Mutating a helical minibinder against a RusA family nuclease

The starting design was a 79-residue minibinder of three helices, the first two of which lay against its target, a RusA family crossover junction endodeoxyribonuclease from Scytonemataceae. No affinity measurements support what follows; structures and outcomes alike are predictions.

Target sequence: MLEFWIEGRAIGKARPRFGRNGVVHTARGYGAWKSDAVLQLIRLNLPEAPKPARIECYFVNFASSDVDNLVGAVLDALVQGGVLGNDSSSYITAASGTFARTKGKRGEEKPIGVLVRILPAQIEYIDLDLKAFAA

Starting design: DEPLEELREIFEFYQRRLRRAPAGDREERRRLKRQFRDVLSEVGAHIIRRARREGLPPREIAALRRERRRLLRRFRRAR

This is the structural model for those sequences.
Amino acid sequence: MLEFWIEGRAIGKARPRFGRNGVVHTARGYGAWKSDAVLQLIRLNLPEAPKPARIECYFVNFASSDVDNLVGAVLDALVQGGVLGNDSSSYITAASGTFARTKGKRGEEKPIGVLVRILPAQIEYIDLDLKAFAA
Amino acid sequence: DEPLEELREIFEFYQRRLRRAPAGDREERRRLKRQFRDVLSEVGAHIIRRARREGLPPREIAALRRERRRLLRRFRRAR
């Protein structure tokens, strides 16, 4: 298991938009956040993730409306930061995001950032009976 | 010197990875070189912009830009 901290408020990519002006916009500050995150990951000098892997992101002491965009941003940083190789990224069986808060005393400054856990995972096999969904 | 060291840390990170890659794995070596170029260009530019915002003098900013170019050239020539 790998567990590490990325300091700072994560910013997700802009989502594709239709109907406004047809132009895809990158969220303000995404590039700066990702570059700083990648630098932090490089300085941590982490090993590559196991294959297959499950990735858990905890967005600590901040909130955003788009948790899936935040998970995507962390995955992008993990690729650039050398934790996910090009071939190893195809073996991510699950990735999750959770908004979390720390308990602390009043007046204490709370950390803001992303706690990342990377765990070995198994490929899941399910018994699929599509007839169960026929109405 | 923090920004200069950060640039060099990026270079050293990829240099270590290139040295660990199997000598016959040409695709992995090409991939590492592309990844280094992308990271040093993007993250290196961020480091320099941050240094400028924090008040580093223009002469020092120019030195950071020269070092980033030098590191890009040096890694490109690596085999």

On binder helix 1, I10 and F13 rested against target I42, while Y14 and R17 hydrogen-bonded to the backbone of target Q80 and G82, respectively. Binder E2, E6 and E9 all formed salt bridges with target R43. On helix 2, V43, H46 and I47 covered a helical face made of target A32, S35, V38 and L39, flanked by salt bridges from binder E42 to target K34 and from binder R50 to target D36. All mutations were in the binder, and each mutant was made from and compared with the baseline, the best design at the time.

E2Q+Q35Y+V43Y was computed to be strongly unfavorable. Binder Q2 lost the salt bridge to target R43, and Y35 lost the hydrogen bond to the backbone of target V79. The larger Y43 still touched target S35 and V38 and bonded to target Q80, but the pose shifted and binder E42 lost its own bond to that glutamine. Two new rings on helix 2 may have been too much bulk.

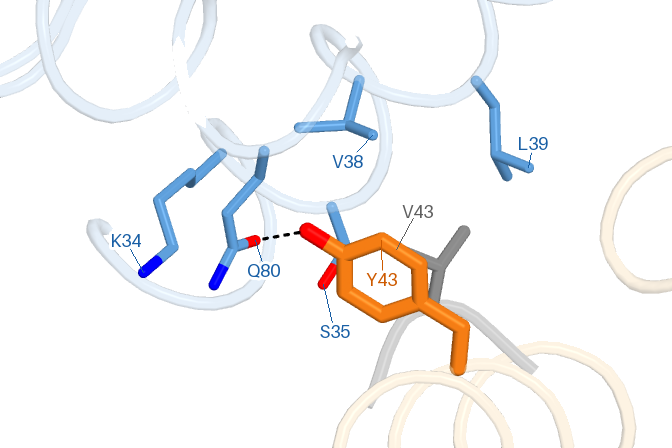
V43Y near target K34, S35, V38, L39 and Q80, with the old side chain gray, the new one orange and target residues blue. Here and below, any dashes link polar atoms that lie close in one sampled model; only those that persist from model to model count as bonds in the text.

H46Y was predicted to be helpful and became the baseline. Like the histidine, this helix 2 tyrosine lay against target A32 and S35, but it also reached target D36, packing against it and forming a hydrogen bond. The longer aromatic side chain apparently suited this small, partly polar patch well enough to outweigh the loss of binder R50's salt bridge to the same aspartate.

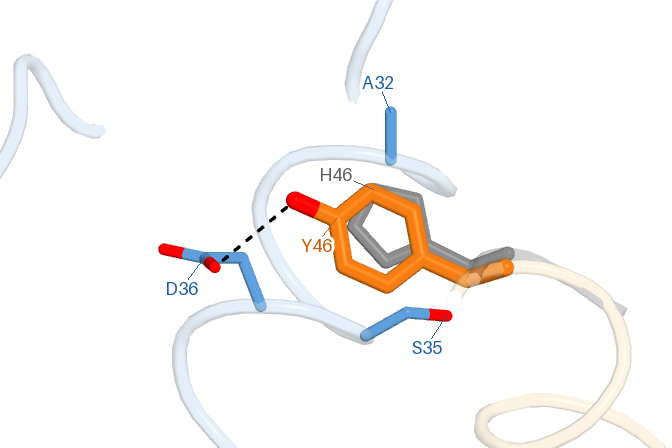
H46Y beside target A32, S35 and D36.

For E9Q+F13Y+R31Y, the prediction was essentially neutral, and the baseline stayed. Binder Y13 kept the ring's contacts and added a hydrogen bond to the backbone of target G81, while Y31 leaned on target N86 as the arginine had. The uncharged Q9 gave up a salt bridge to target R43. Gains and losses may have cancelled, or each may have mattered little.

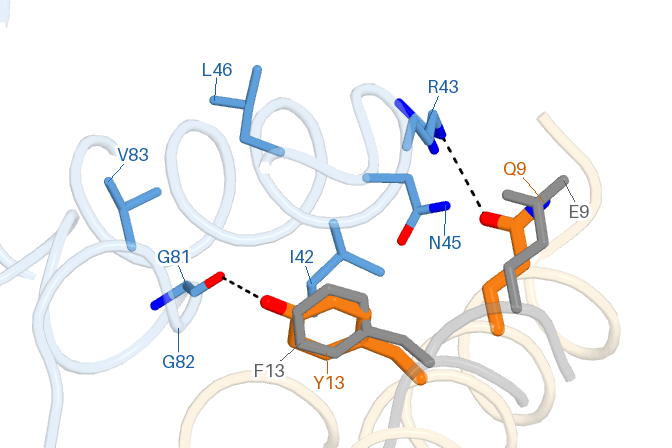
F13Y and E9Q among target residues including I42, R43, G81 and G82.

E2P+E9N+V39A was computed to be favorable, and all three mutations were carried forward with H46Y. Binder P2 and N9 no longer held target R43, leaving that to E6, and the smaller A39 still touched target Q80. Elsewhere, binder R17 gained a bond to the backbone of target V79, Y46 reached target L39, and R50 recovered its salt bridge, although helix 1 lost contacts with target L39 and N45. A smaller residue at binder position 39 may have let helix 2 settle better, but no mutation was tested separately.

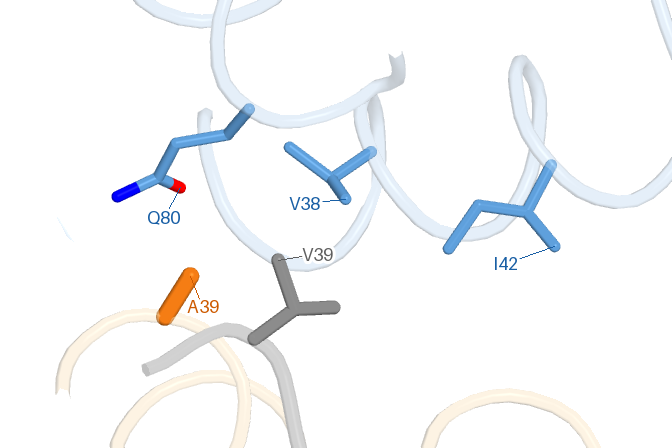
V39A beside target V38, I42 and Q80.

I10V+R17Y+Y46K was predicted to be very harmful. The mutant could not be placed reliably on the target, so its contacts were unknown. In the baseline, binder R17 had bonded to target N86 and the backbone of target V79 and Q80, a network that tyrosine's single hydroxyl would struggle to reproduce. Shortening binder I10 and removing the Y46 ring could also have contributed.

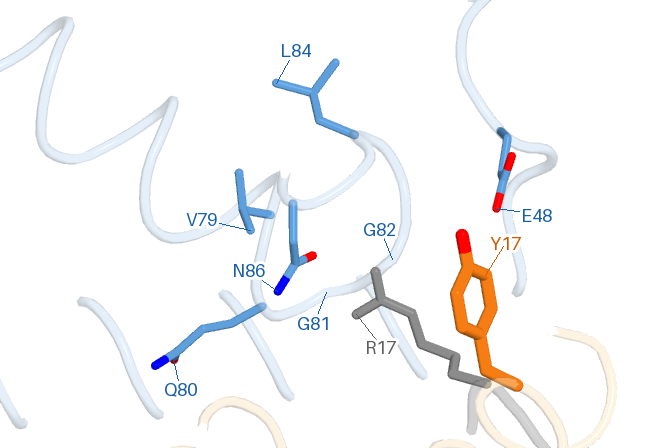
R17Y laid onto the baseline's pose, near target V79, Q80, G82 and N86.

D38T came out as harmless in the prediction, but brought no gain and was not kept. Neither aspartate nor threonine at this helix 2 position made lasting contact with the target.

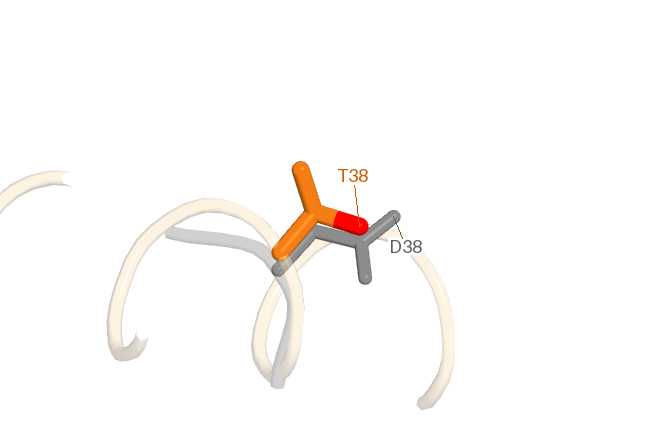
D38T, with no target residue close enough to draw.

With E6R+I10K+R31K, the computed effect was highly unfavorable, and no trustworthy pose emerged. Binder E6 had paired with target R43, so an arginine there plausibly turned attraction into repulsion. I10K put a charge where a hydrophobic side chain had met target I42. Binder R31 had no stable partner in this baseline, making it the least likely cause.

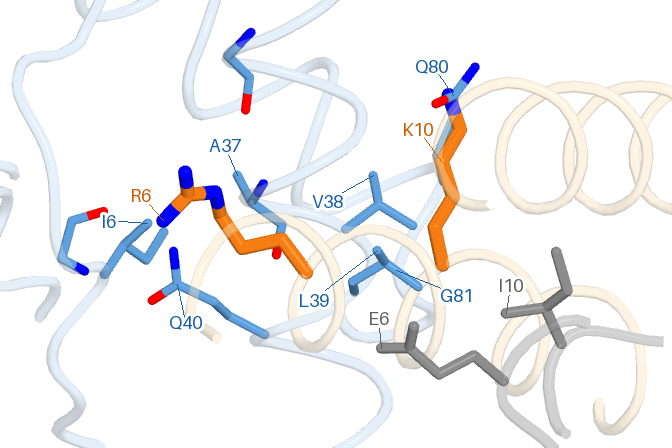
I10K and E6R laid onto the baseline's pose, with target residues including V38, L39 and Q80.

L72I was predicted to make no real difference and was left behind. The position, on helix 3, engaged the target with neither side chain. Binder R17 changed some partners in this model, a rearrangement with no evident link to the mutation.

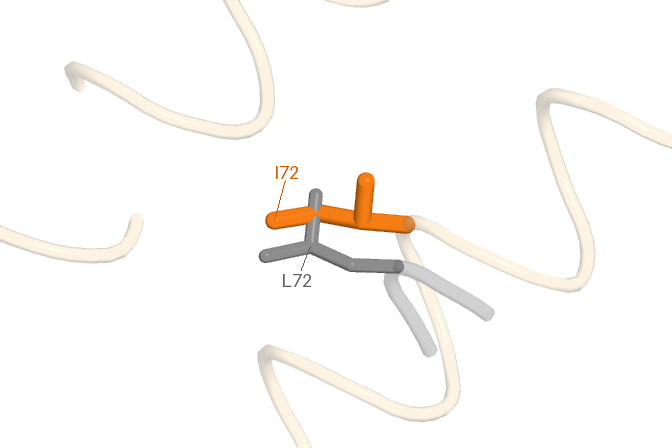
L72I, with no target residue within drawing range.

E6A+R17F+A39R was computed to be severely unfavorable, and the model gave no dependable placement. The mutations removed both the acid that had paired with target R43 and the arginine that had bonded to the target backbone. They also put a long, charged side chain where a methyl group had fitted against target Q80. Any of these could have been responsible.

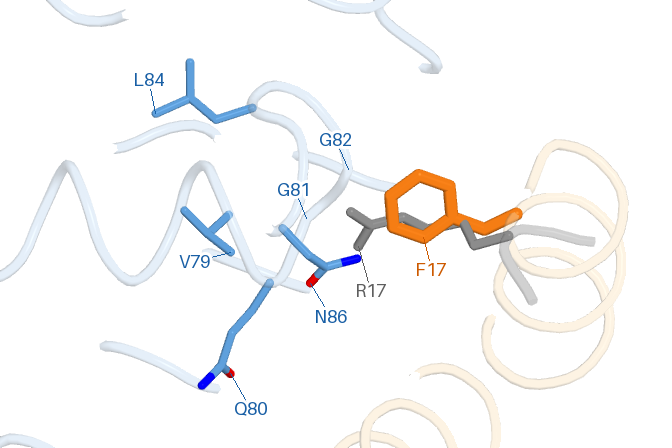
R17F near target V79, Q80, G81, G82, L84 and N86.

Y14S+E28N+V43L was predicted to be harmful. Binder S14 lost the tyrosine's hydrogen bond to the backbone of target Q80, presumably being too short to reach. L43 retained the valine's contacts with target S35, V38 and L39, and binder position 28 had no steady partner before or after. Binder I10 also came away from target I42, and E42 from target K34.

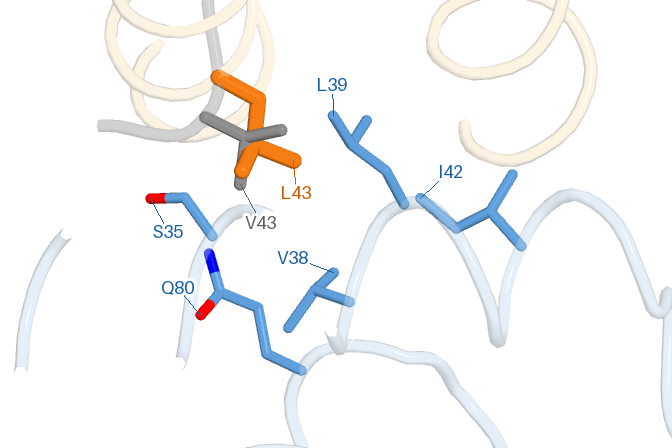
V43L beside target S35, V38, L39, I42 and Q80.

For Y14H+Q35R+V43Q, the computed result was strongly unfavorable. Binder H14 did not keep the bond to the backbone of target Q80, and R35 only grazed target V79, whereas the glutamine had bonded to target N86. Q43 kept the valine's neighbors but set a polar amide against target V38 and L39, probably a poor match. Binder R17 also lost part of its network.

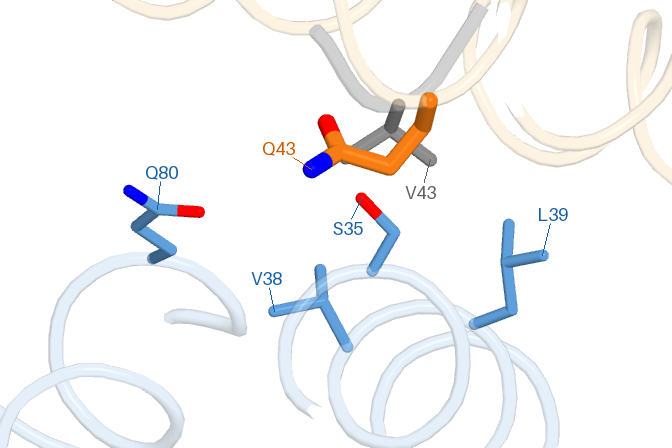
V43Q beside target S35, V38, L39 and Q80.

A78V was computed to be neutral, leaving the baseline unchanged. This residue in the binder's terminal loop had no lasting target contact in either form, so the added bulk presumably had nothing to act on.

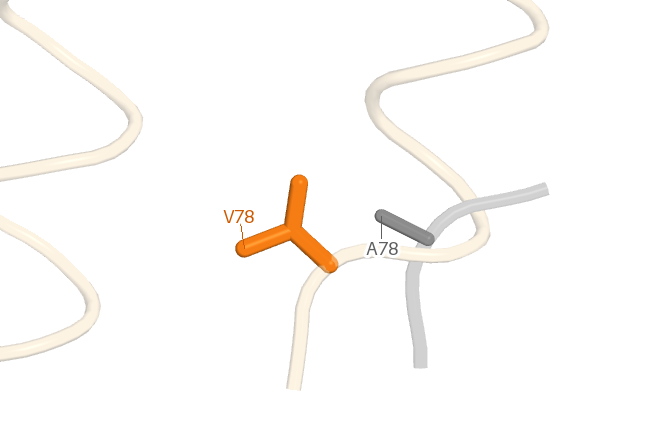
A78V, with no target residue near enough to show.

R31D+F36L+Y46K was predicted to be very harmful. Binder K46 still lay against target S35 and D36 and bonded to the backbone of target A32, but lost the tyrosine's hydrogen bond to D36 and its contact with target L39. Although lysine might seem a natural partner for aspartate, no salt bridge appeared. The other two positions had little or no target contact, which pointed to the lost ring, though F36L could have disturbed the binder's own packing.

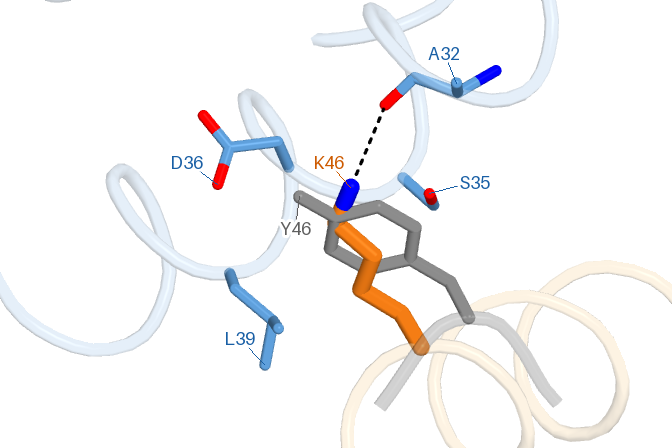
Y46K beside target A32, S35, D36 and L39.

F13Y alone was harmless by prediction, with no advantage, and was not adopted. The ring stayed on target I42 and G81, and the tyrosine added a bond to that glycine's backbone. Meanwhile binder Y46 lost its hydrogen bond and R50 its salt bridge to target D36, which may have offset the gain.

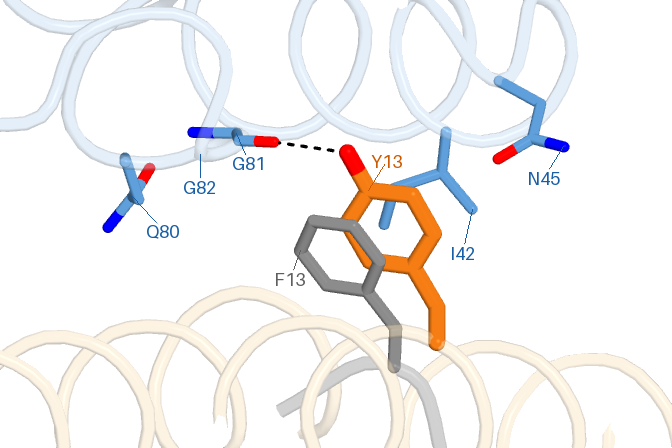
F13Y near target I42, N45, Q80, G81 and G82.

R31K+A39L+Y46K was computed to be highly unfavorable. With no reliable pose, the cause could only be inferred from the baseline. The mutant gave up the tyrosine that had spanned target A32 to L39, and the leucine at binder position 39 may have crowded target Q80.

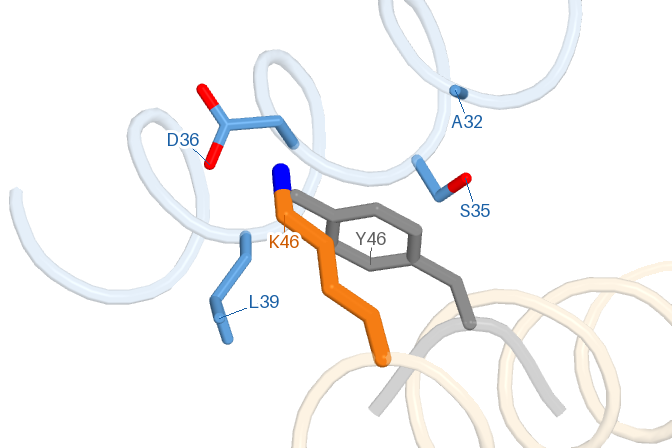
Y46K with target A32, S35, D36 and L39 around it.

The prediction for Y14M+E42D+Y46L was unfavorable. Binder M14 brushed the target without the tyrosine's backbone bond. D42 kept its charge but, one carbon shorter, lost both the salt bridge to target K34 and the hydrogen bond to target Q80. L46 touched only target S35 and D36 and could offer no side-chain hydrogen bond. All three mutations removed polar contacts, so their shares could not be separated.

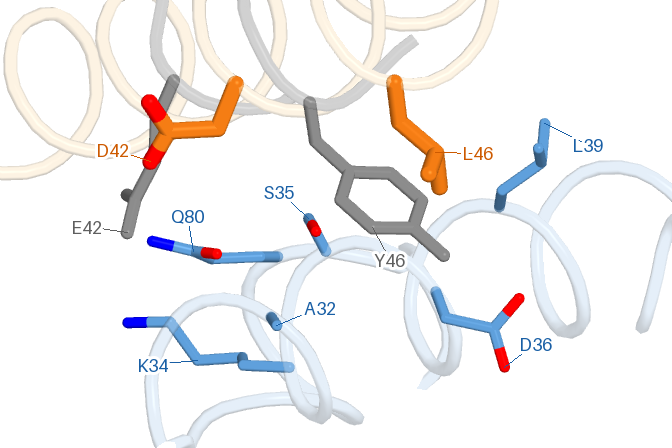
Y46L and E42D near target A32, K34, S35, D36, L39 and Q80.

Y14I by itself was predicted to be very harmful. The isoleucine made no stable target contact, and the bond to the backbone of target Q80 disappeared. Across the interface, binder Y46 and R50 lost their polar links to target D36. Together with the serine, histidine and methionine mutants, this suggested that the position needed both tyrosine's reach and its hydroxyl.

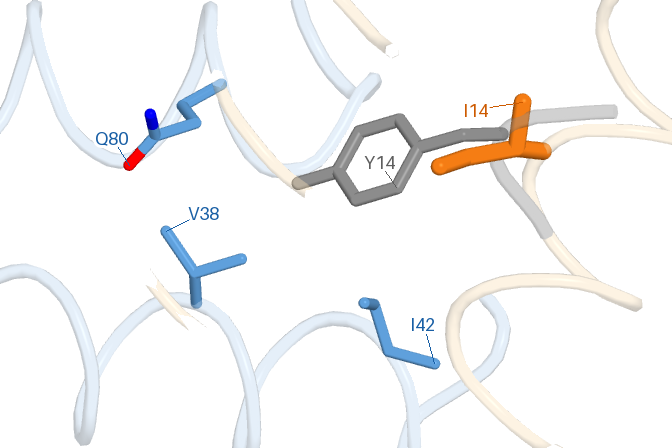
Y14I beside target V38, I42 and Q80.

E6D+F13Y+E28D was computed to be unfavorable. The mutated residues' contacts did not explain why: binder D6 kept the salt bridge to target R43, Y13 bonded to the backbone of target G81 and G82, and D28 remained unengaged. The cost may have arisen elsewhere, since binder Y46 left target L39 and binder R50 came close to the like-charged target R43.

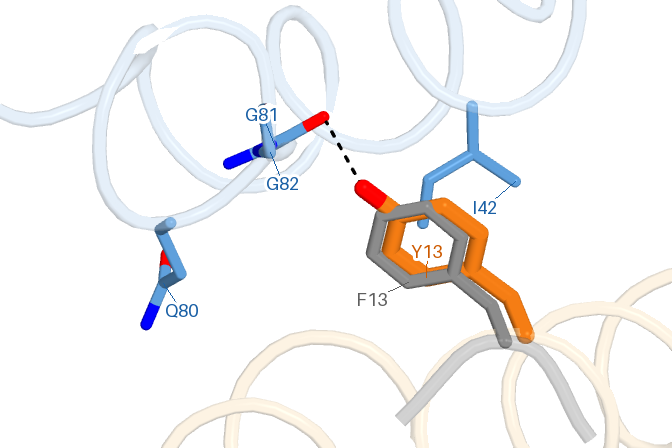
F13Y beside target I42, Q80, G81 and G82.

I10A was predicted to be harmless, though no better than the baseline, which stayed. The alanine only skimmed target I42, where the isoleucine had packed, and binder V43 lost contact with target S35. Full hydrophobic contact from this helix 1 position therefore seemed dispensable.

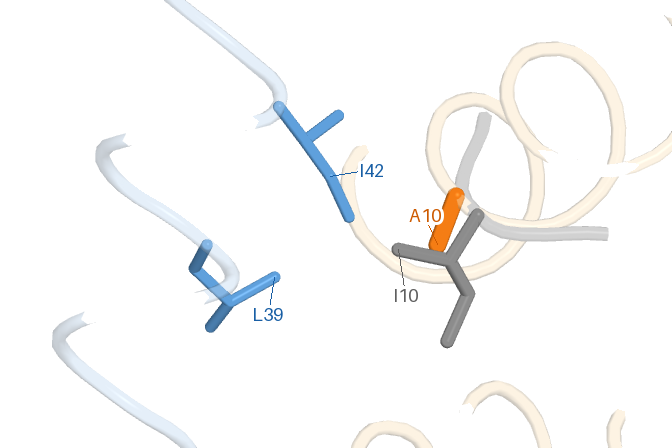
I10A beside target L39 and I42.

The best design overall was E2P+E9N+V39A+H46Y, which was computed to be favorable relative to the start and had a confidently predicted interface.

Final design: DPPLEELRNIFEFYQRRLRRAPAGDREERRRLKRQFRDALSEVGAYIIRRARREGLPPREIAALRRERRRLLRRFRRAR

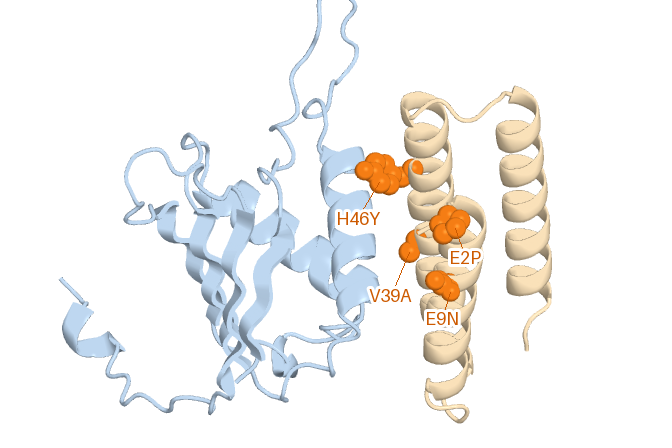
The whole final complex, with the target pale blue, the binder pale orange and side chains that differ from the start as orange spheres.

For this target, the predictions favored a binder that held two patches. At the patch from target V79 to N86, they favored tyrosine at binder position 14, bonding to the target backbone, and arginine at 17, donating several hydrogen bonds. On the helical face from target A32 to L39, they favored tyrosine at binder position 46, combining broad packing with a bond to target D36. Single mutations supported both tyrosines. Evidence for the arginine came only from combined mutations, as did that for a small residue at binder position 39, a compact hydrophobic one at 43, and glutamates at 6 and 42 facing target R43 and K34.

The predictions tolerated phenylalanine or tyrosine at binder position 13, alanine at 10 and the loss of the acids at 2 and 9, and showed no gain from single mutations outside the interface. They argued against replacing binder Y14 or giving up the ring at 46 and, less directly, against losing R17, placing positive charges at 6 and 10, or adding bulk at 39 and 43.